# An antibody Fv against mini-ribonuclease 3

The starting design is an antibody Fv resting against a mostly helical surface of mini-ribonuclease 3 from a Clostridiales bacterium. Its heavy chain supplies most of the contacts, with the light chain alongside. Every structure and binding effect here is computed, and none has been measured.

Target sequence: MNKTISKAEARNYSALQLAFIGDAVYNLVMRLHSLQEGKGLRAMHMRTTGRVNAVAQSKALKTLEGLLDEEELDIVRRGRNAHPRHQAPRSATTAQYCASTGFEALIGYHYLTGQTDRLRELFTYLQTHTGE

Starting design: VH: QVQLVQSGAEVKKPGSSVKVSCRASGGTFNTPLVSWVRQAPGQGLEWMGGIFLLREVAHYAQKFQGRVTITADASTSTAYMELSSLRSEDTAVYYCARPPEVDGNLFFDLNIALAYWGQGTLVTVSS VL: AIRMTQSPSSVSASVGDRVTITCRASQSIGRYLAWYQQKPGKAPKLLIYSASSLQSGVPSRFSGSGSGTDFTLTISSLQPEDFATYYCQQDRILPFTFGPGTKVDIK

Predicted starting complex, target first:
């Protein structure tokens, strides 16, 4: 069964380790949403990829920016600053890539510490603010 | 089941303000969003705004922007809606409503359909 | 804001009839569409969420379908207690919006 860790234990992980977990969590959520929307596996794959890439995650973080408290902003900052060198993917600026790591670290932090009500609030906020 | 209990009917003069309360009985205020919906006599439902409870971030329909303030108090499990500069066309029944509670393990369930409704508060604006 | 429309605005039907109400959104809302029933003097009651999911305690004669911009509420066999006004609502993008309502009268 899923055992959560304390906030102190979570902060002992590197921001990249938090983002590693956050990447998996966010991918799962986006895949579950696309299953409800998509018809075929190709469409599901394309929709998921478009939502979890660094550009999309950077935009998601910007949408959340005003909603985050100081604790959350600290986790995001640690993720933005985690890369030892600037290694952005071709399709993203360095700032977008670093922001995506901050976004994933935030998700990983909340998941590992059992802050699932907060995750639901953040994902609800993102969904309702996509501007379509 | 959680029940939403609203404050009583009010009669107001044009230009004044009204503040309607909505208290969740029998538990915690465990929902990401509380909405306020009004209905003028013989008219349809109109979403006024809502509040994300954990950080108390409110959003409003454009029609009410600048006149409505939605707040919440977690310690009393109560949400509030204040409408200012009242006009006769603001005569309506005002409802609070919220999504169902969900298990924390279902954090990915984004169903925010309004499963619970208060009894409604009639606000009458007349000179 | 996303504009919601409903058709028809009203309908008169007999007990046992199949009644279909449509709802259209001005832009895609995926499956984020709810249906509510409201009887005079009462608060609305949630019937359908996420376009097609039946709310607990709602009779199985109610069903919802659609995605994107076009949605349908169906009552397979109208009962006397089903006379009411029915509203659709999108909950995809803030600010949320209701349709204008469809009044169902029993003959």
């Amino acid at each position: 069964m899923n055992k959560t860790i304390s906030k102190a234990e979570a902060r002992n992980y590197s921001a990249l380790q938090l983002a590693f977990i956050g990447d998996a969590v966010y991918n799962l959520v986006m895949r579950l949403h696309s299953l409800q929307e998509g018809k075929g596996l190709r469409a599901m794959h394309m929709r998921t990829t478009g939502r979890v890439n660094a550009v999309a995650q950077s935009k998601a973080l910007k949408t959340l920016e005003g909603l985050l408290d100081e604790e959350e902003l600290d986790i995001v900052r640690r993720g933005r600053n985690a890369h030892p060198r600037h290694q952005a993917p071709r399709s993203a600026t360095t700032a977008q890539y670093c922001a995506s790591t901050g976004f994933e670290a935030l998700i990983g932090y909340h998941y590992l510490t059992g802050q699932t009500d907060r995750l639901r609030e953040l994902f609800t906020y993102l969904q309702t603010h996509t501007g379509e | 089941q959680v029940q939403l209990v609203q404050s009583g009917a009010e009669v107001k003069k044009p230009g004044s303000s009204v503040k309607v309360s909505c208290r969740a009985s029998g538990g915690t205020f465990n929902t990401p969003l509380v909405s306020w919906v009004r209905q003028a006599p013989g008219q349809g439902l109109e979403w006024m705004g809502g509040i994300f409870l954990l950080r108390e971030v409110a959003h409003y329909a454009q029609k009410f922007q600048g006149r409505v303030t939605i707040t919440a108090d977690a310690s009393t499990s109560t949400a509030y809606m204040e409408l200012s500069s009242l006009r006769s066309e603001d005569t309506a029944v005002y409802y609070c409503a919220r999504p169902p509670e969900v298990d924390g393990n279902l954090f990915f369930d984004l169903n925010i359909a309004l499963a619970y409704w208060g009894q409604g508060t009639l606000v009458t604006v007349s000179s | 804001a996303i504009r919601m429309t409903q058709s028809p605005s009203s309908v008169s039907a007999s007990v046992g009839d199949r009644v279909t109400i449509t709802c259209r959104a001005s832009q895609s809302i995926g499956r984020y569409l709810a249906w509510y029933q409201q009887k005079p003097g009462k608060a609305p009651k949630l019937l359908i969420y996420s376009a097609s999911s039946l709310q607990s305690g709602v009779p199985s004669r109610f069903s919802g379908s659609g995605s994107g911009t076009d949605f349908t509420l169906t009552i397979s066999s109208l009962q006397p207690e089903d006379f009411a006004t029915y509203y659709c609502q999108q909950d995809r993008i803030l600010p949320f919006t209701f349709g204008p309502g469809t009044k169902v009268d029993i003959k």

Binder residues carry H: or L: for the heavy or light chain, each numbered sequentially, not by an antibody scheme. Unprefixed residues belong to the target. CDR-H2 lies along D117 to Y125, CDR-H3 reaches toward V29 and F123, and the light chain meets Q127 to H129. Each trial is compared with the incumbent, the best design so far.

## The CDR-H3 aromatics and other loop positions

Does H:F108Y reduce the binder's predicted affinity for the target? Yes, sharply. The phenylalanine lies against V29 and L32, its backbone hydrogen-bonded to H33. The variant has no reliable placement, so contacts cannot tell us why one added hydroxyl costs so much.

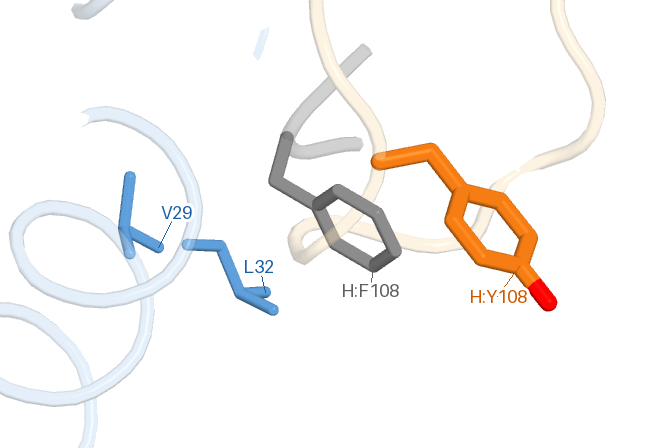
H:F108Y near V29 and L32, with the variant laid onto the earlier pose, the old side chain gray, the new one orange and target residues blue. Only one of the repeated predictions is pictured each time, with dashes for its possible hydrogen bonds; the discussion ignores those that don't recur across predictions.

Would H:F107R tighten or loosen the modelled grip? Loosen it. The phenylalanine nestles among V25, V29, Y111, T116, L119 and F123, whereas arginine only grazes R120. A charged side chain presumably suits this largely hydrophobic pocket poorly.

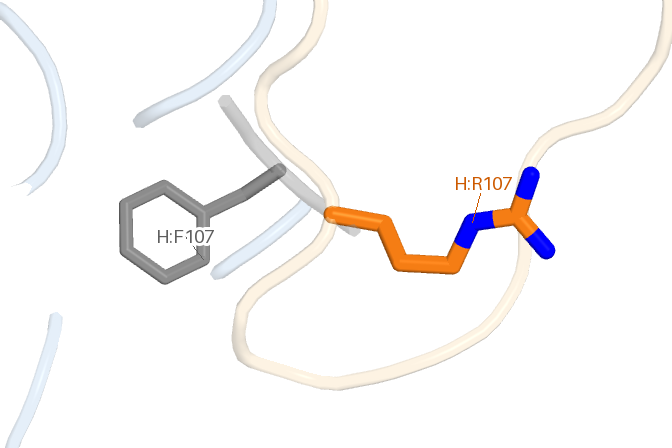
H:F107R, with the old binder laid onto the new pose and no target residue close enough to draw.

Is the version with H:L54K, H:F108L and L:R92Y a better binder than the incumbent? No, it is predicted to be far poorer. H:L54 ordinarily touches D117, R118 and E121, H:F108 covers V29 and L32, and L:R92 hydrogen-bonds to the Q127 backbone. With all three changed, the pose is too uncertain to assign blame.

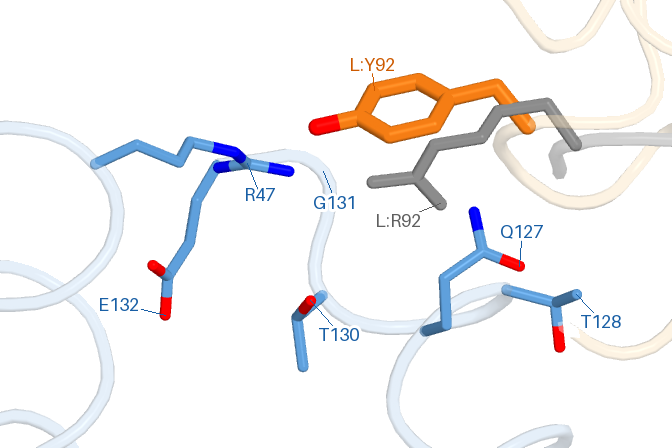
L:R92Y with R47, Q127, T128 and T130 to E132.

Is predicted binding lower or higher after H:G104S, L:Q27N and L:R92E? Much lower. H:G104 and L:R92 normally hydrogen-bond to T116 and Q127 respectively, while L:Q27 has no steady partner. Lost glycine flexibility or the reversed charge could matter, but no dependable structure emerges to tell us.

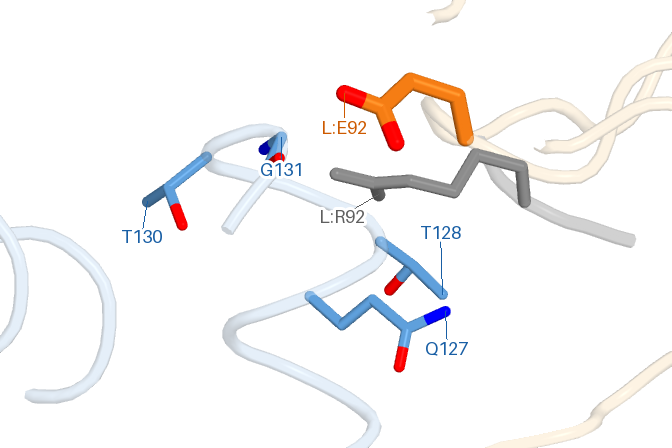
L:R92E with Q127, T128, T130 and G131.

## CDR-H2 and the target helix around E121

Do H:F52W, H:L54W and H:F107I reduce the expected affinity? Yes, they do. In CDR-H2, H:W52 trades E121 for T128, H:W54 trades D117 for L67, and nearby H:R55 loses its salt bridge to E72. In the pocket, isoleucine retains only T116 and L119. It probably underfills the space, though the bulky tryptophans may share the blame.

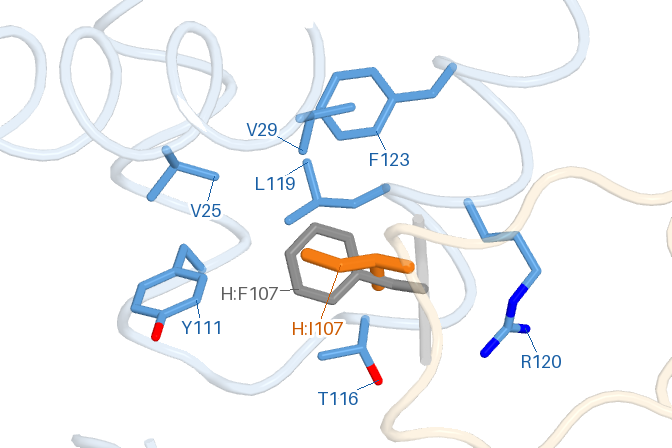
H:F107I with V25, V29, Y111, T116, L119, R120 and F123.

Would H:L53T tighten or loosen the predicted hold? Tighten it, making this the new incumbent. Leucine merely brushes E121, whereas threonine forms a backbone hydrogen bond to it. H:P100 also gains a backbone bond to R120, while H:G104 loses its bond to T116. The smaller, polar side chain may help the loop settle beside the acidic residue.

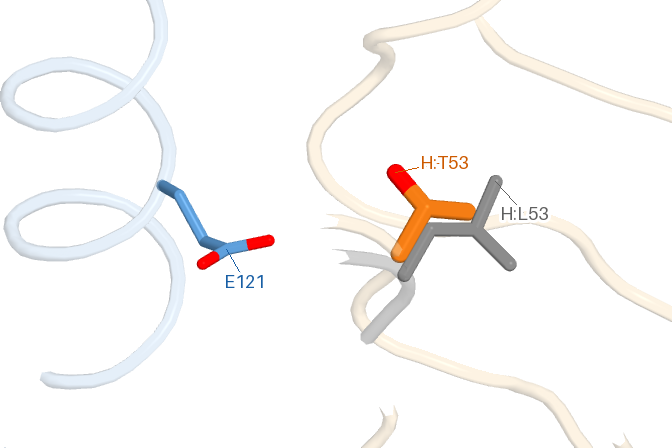
H:L53T beside E121.

## CDR-H3 and the CDR1 loops

Does the version with H:P100R, H:F108Y and L:Y32S outperform the incumbent? Yes, it is predicted to bind better, and all three substitutions carry forward. H:R100 loses proline's backbone bond to R120, L:S32 loses tyrosine's bond to Q127, and L:I93 gains contact with G131. H:Y108 preserves the contacts with V29, L32 and H33.

The contacts do not explain the gain, and no substitution can claim it alone. H:F108Y fared badly by itself earlier, so its effect appears to depend on the surrounding sequence.

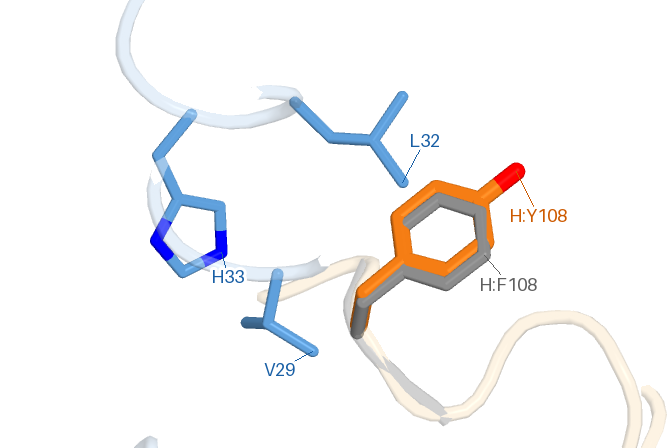
H:F108Y with V29, L32 and H33.

Is computed binding lower or higher after H:T31V, H:V34L and H:G104P? Neither; it is essentially the same, and the incumbent stays. The two CDR-H1 positions lack steady target contacts before and after, and proline skims T116 as glycine does. H:R100 gains a backbone bond to R120, while H:D109 and H:L54 lose theirs to R120 and E121.

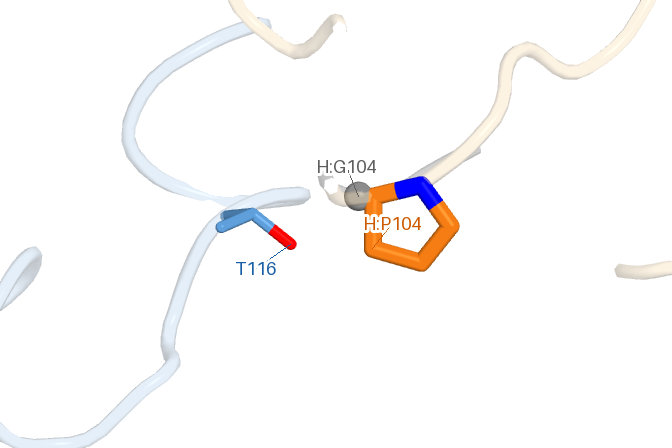
H:G104P beside T116.

Do H:P32Q, H:F52Y and H:G104D reduce the predicted affinity? Yes, greatly. Of proline's partners R120, E121 and T124, glutamine keeps only R120. H:Y52 hydrogen-bonds to T128 but leaves E121 and T124. H:D104 gains a backbone bond to R120 as H:D109 and H:N111 lose theirs. The new polar contacts apparently cannot replace the close fit along this helix.

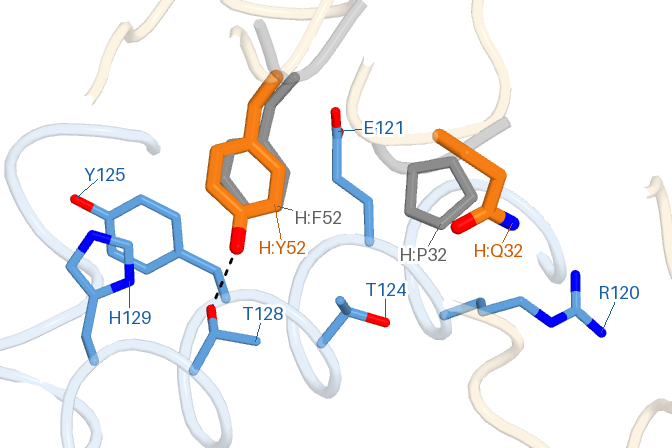
H:F52Y and H:P32Q with R120, E121, T124, Y125, T128 and H129.

Would H:D103P tighten or loosen the modelled grip? Neither, likely, so it is not kept. Neither side chain steadily touches the target, which may be why this CDR-H3 position tolerates losing a charge and gaining a rigid ring.

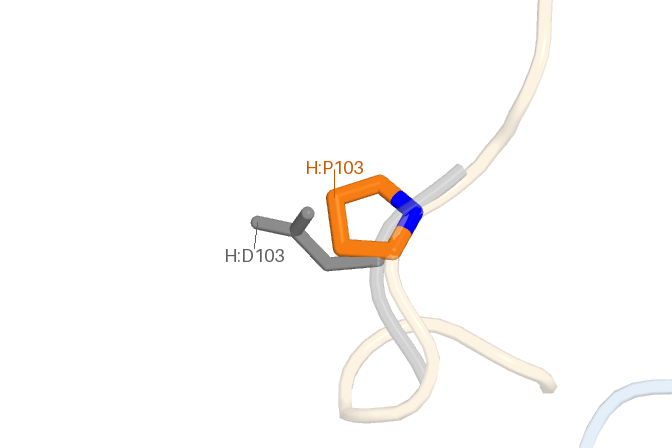
H:D103P, with no target residue near enough to draw.

Does H:N30Y make a better binder than the incumbent? No, the predictions put them on par, and asparagine stays. It hydrogen-bonds to D117 from CDR-H1, whereas tyrosine finds no lasting partner. That bond seems to contribute little.

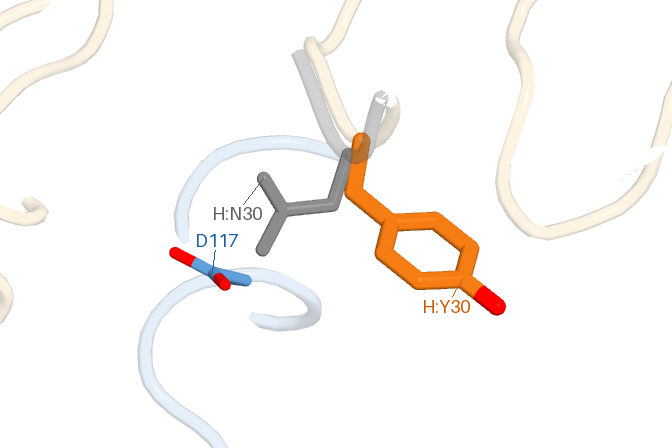
H:N30Y beside D117.

Is predicted binding lower or higher after H:P32E? Lower. Proline rests against R120, E121 and T124, but glutamate keeps only E121, bringing two negative charges together. H:N30 and H:L54 also lose hold of D117. Repulsion may contribute, though glutamine sheds contacts here too, suggesting that proline's compact shape matters.

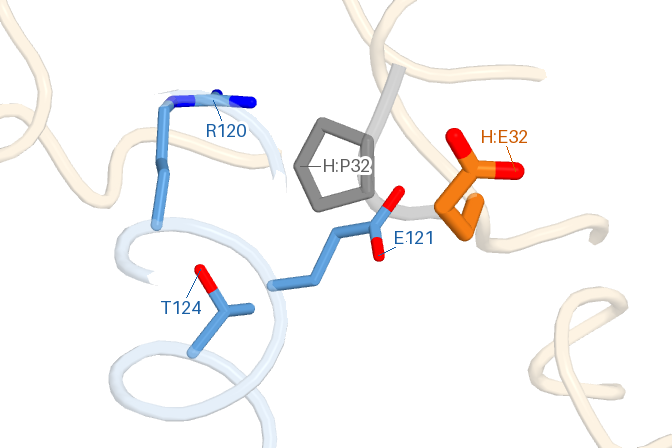
H:P32E with R120, E121 and T124.

## CDR-L3 and the heavy-chain loops

Do H:F52Y, H:R100E and L:R92K reduce the computed affinity? Yes, steeply. In the incumbent, H:F52 spans E121, T124, Y125 and H129, H:R100 grazes R120, and L:R92 bonds to the backbones of G131 and E132. The variant cannot be placed with confidence, leaving the cause unresolved.

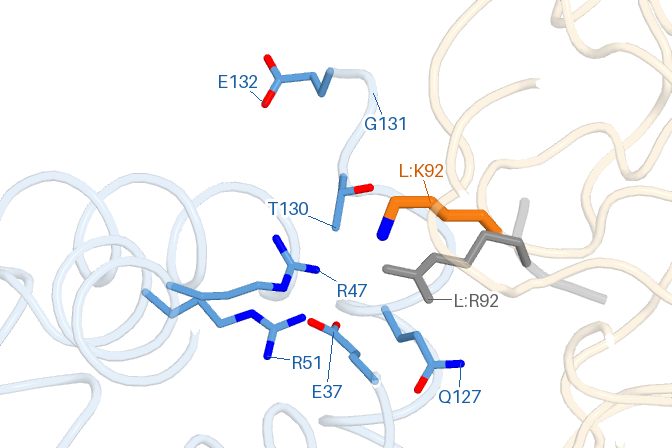
L:R92K with E37, R47, R51, Q127 and T130 to E132.

Would H:Y108F, L:R92K and L:L94K tighten or loosen the expected grip? Loosen it considerably. H:F108 keeps V29 but loses L32 and H33, and L:K92 keeps G131 but loses E132. L:K94 gives up leucine's snug contact and backbone pairing with T128, while H:H59 lets go of H129. Several footholds slip together, plausibly explaining the drop without singling out a substitution.

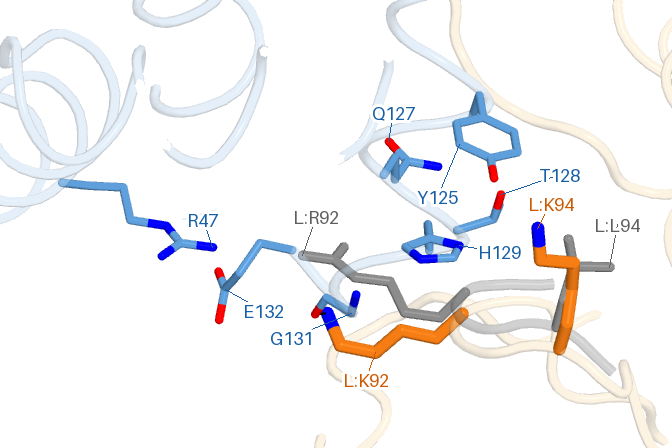
L:R92K and L:L94K with R47, Y125, Q127 to H129, G131 and E132.

Is the version with H:V34L, H:G104P and H:L106Q better than the incumbent? Yes, it is predicted to bind better, and it takes over. Positions H:34 and H:106 have no steady contacts either way, and H:104 still just brushes T116. Hydrogen bonds from H:N30 to D117 and H:L54 to E121 disappear, so contacts do not explain the gain.

The first two substitutions made no net difference alongside H:T31V. That hints at H:L106Q, perhaps through loop shape or solvent exposure, but does not isolate it.

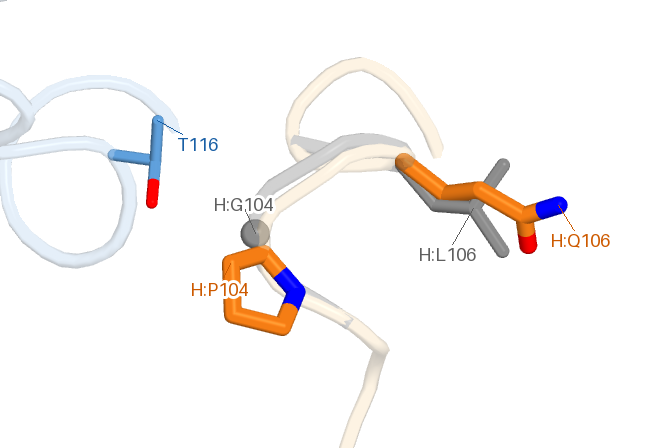
H:G104P and H:L106Q, with T116.

## The whole interface

This last design is the best overall, with a confidently modelled interface and predicted binding far better than the start. It carries H:V34L, H:L53T, H:P100R, H:G104P, H:L106Q, H:F108Y and L:Y32S.

Final design: VH: QVQLVQSGAEVKKPGSSVKVSCRASGGTFNTPLLSWVRQAPGQGLEWMGGIFTLREVAHYAQKFQGRVTITADASTSTAYMELSSLRSEDTAVYYCARPREVDPNQFYDLNIALAYWGQGTLVTVSS VL: AIRMTQSPSSVSASVGDRVTITCRASQSIGRSLAWYQQKPGKAPKLLIYSASSLQSGVPSRFSGSGSGTDFTLTISSLQPEDFATYYCQQDRILPFTFGPGTKVDIK

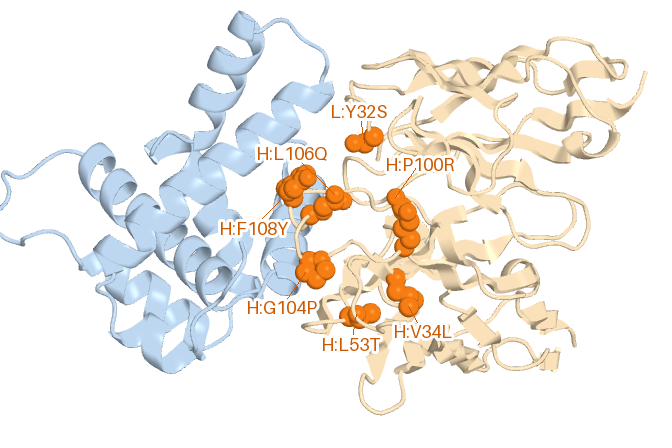
The final complex, with the target pale blue, the binder pale orange and side chains that differ from the start as orange spheres.

What does this target want? The predictions favor phenylalanine at H:107 filling the hydrophobic pocket, and an aromatic at H:108 over V29 and L32, tyrosine in the final context. Along the R120 helix they favor compact proline at H:32, phenylalanine at H:52, small polar threonine at H:53 and leucine at H:54. Near the C-terminus they favor arginine at L:92 bonding to the target backbone, and leucine at L:94 against T128. The evidence for H:52, H:54, L:92 and L:94 comes only from combined substitutions.

The final model also retains H:R55's salt bridges to D69 and E72, H:H59's bond to H129, and H:L110 against H33 and F123, though no trial substitutes these residues. H:30 and H:103 appear more forgiving. The predictions argue against putting a charge in the hydrophobic pocket, placing an acid at H:32 beside E121, or trading close packing for a new hydrogen bond.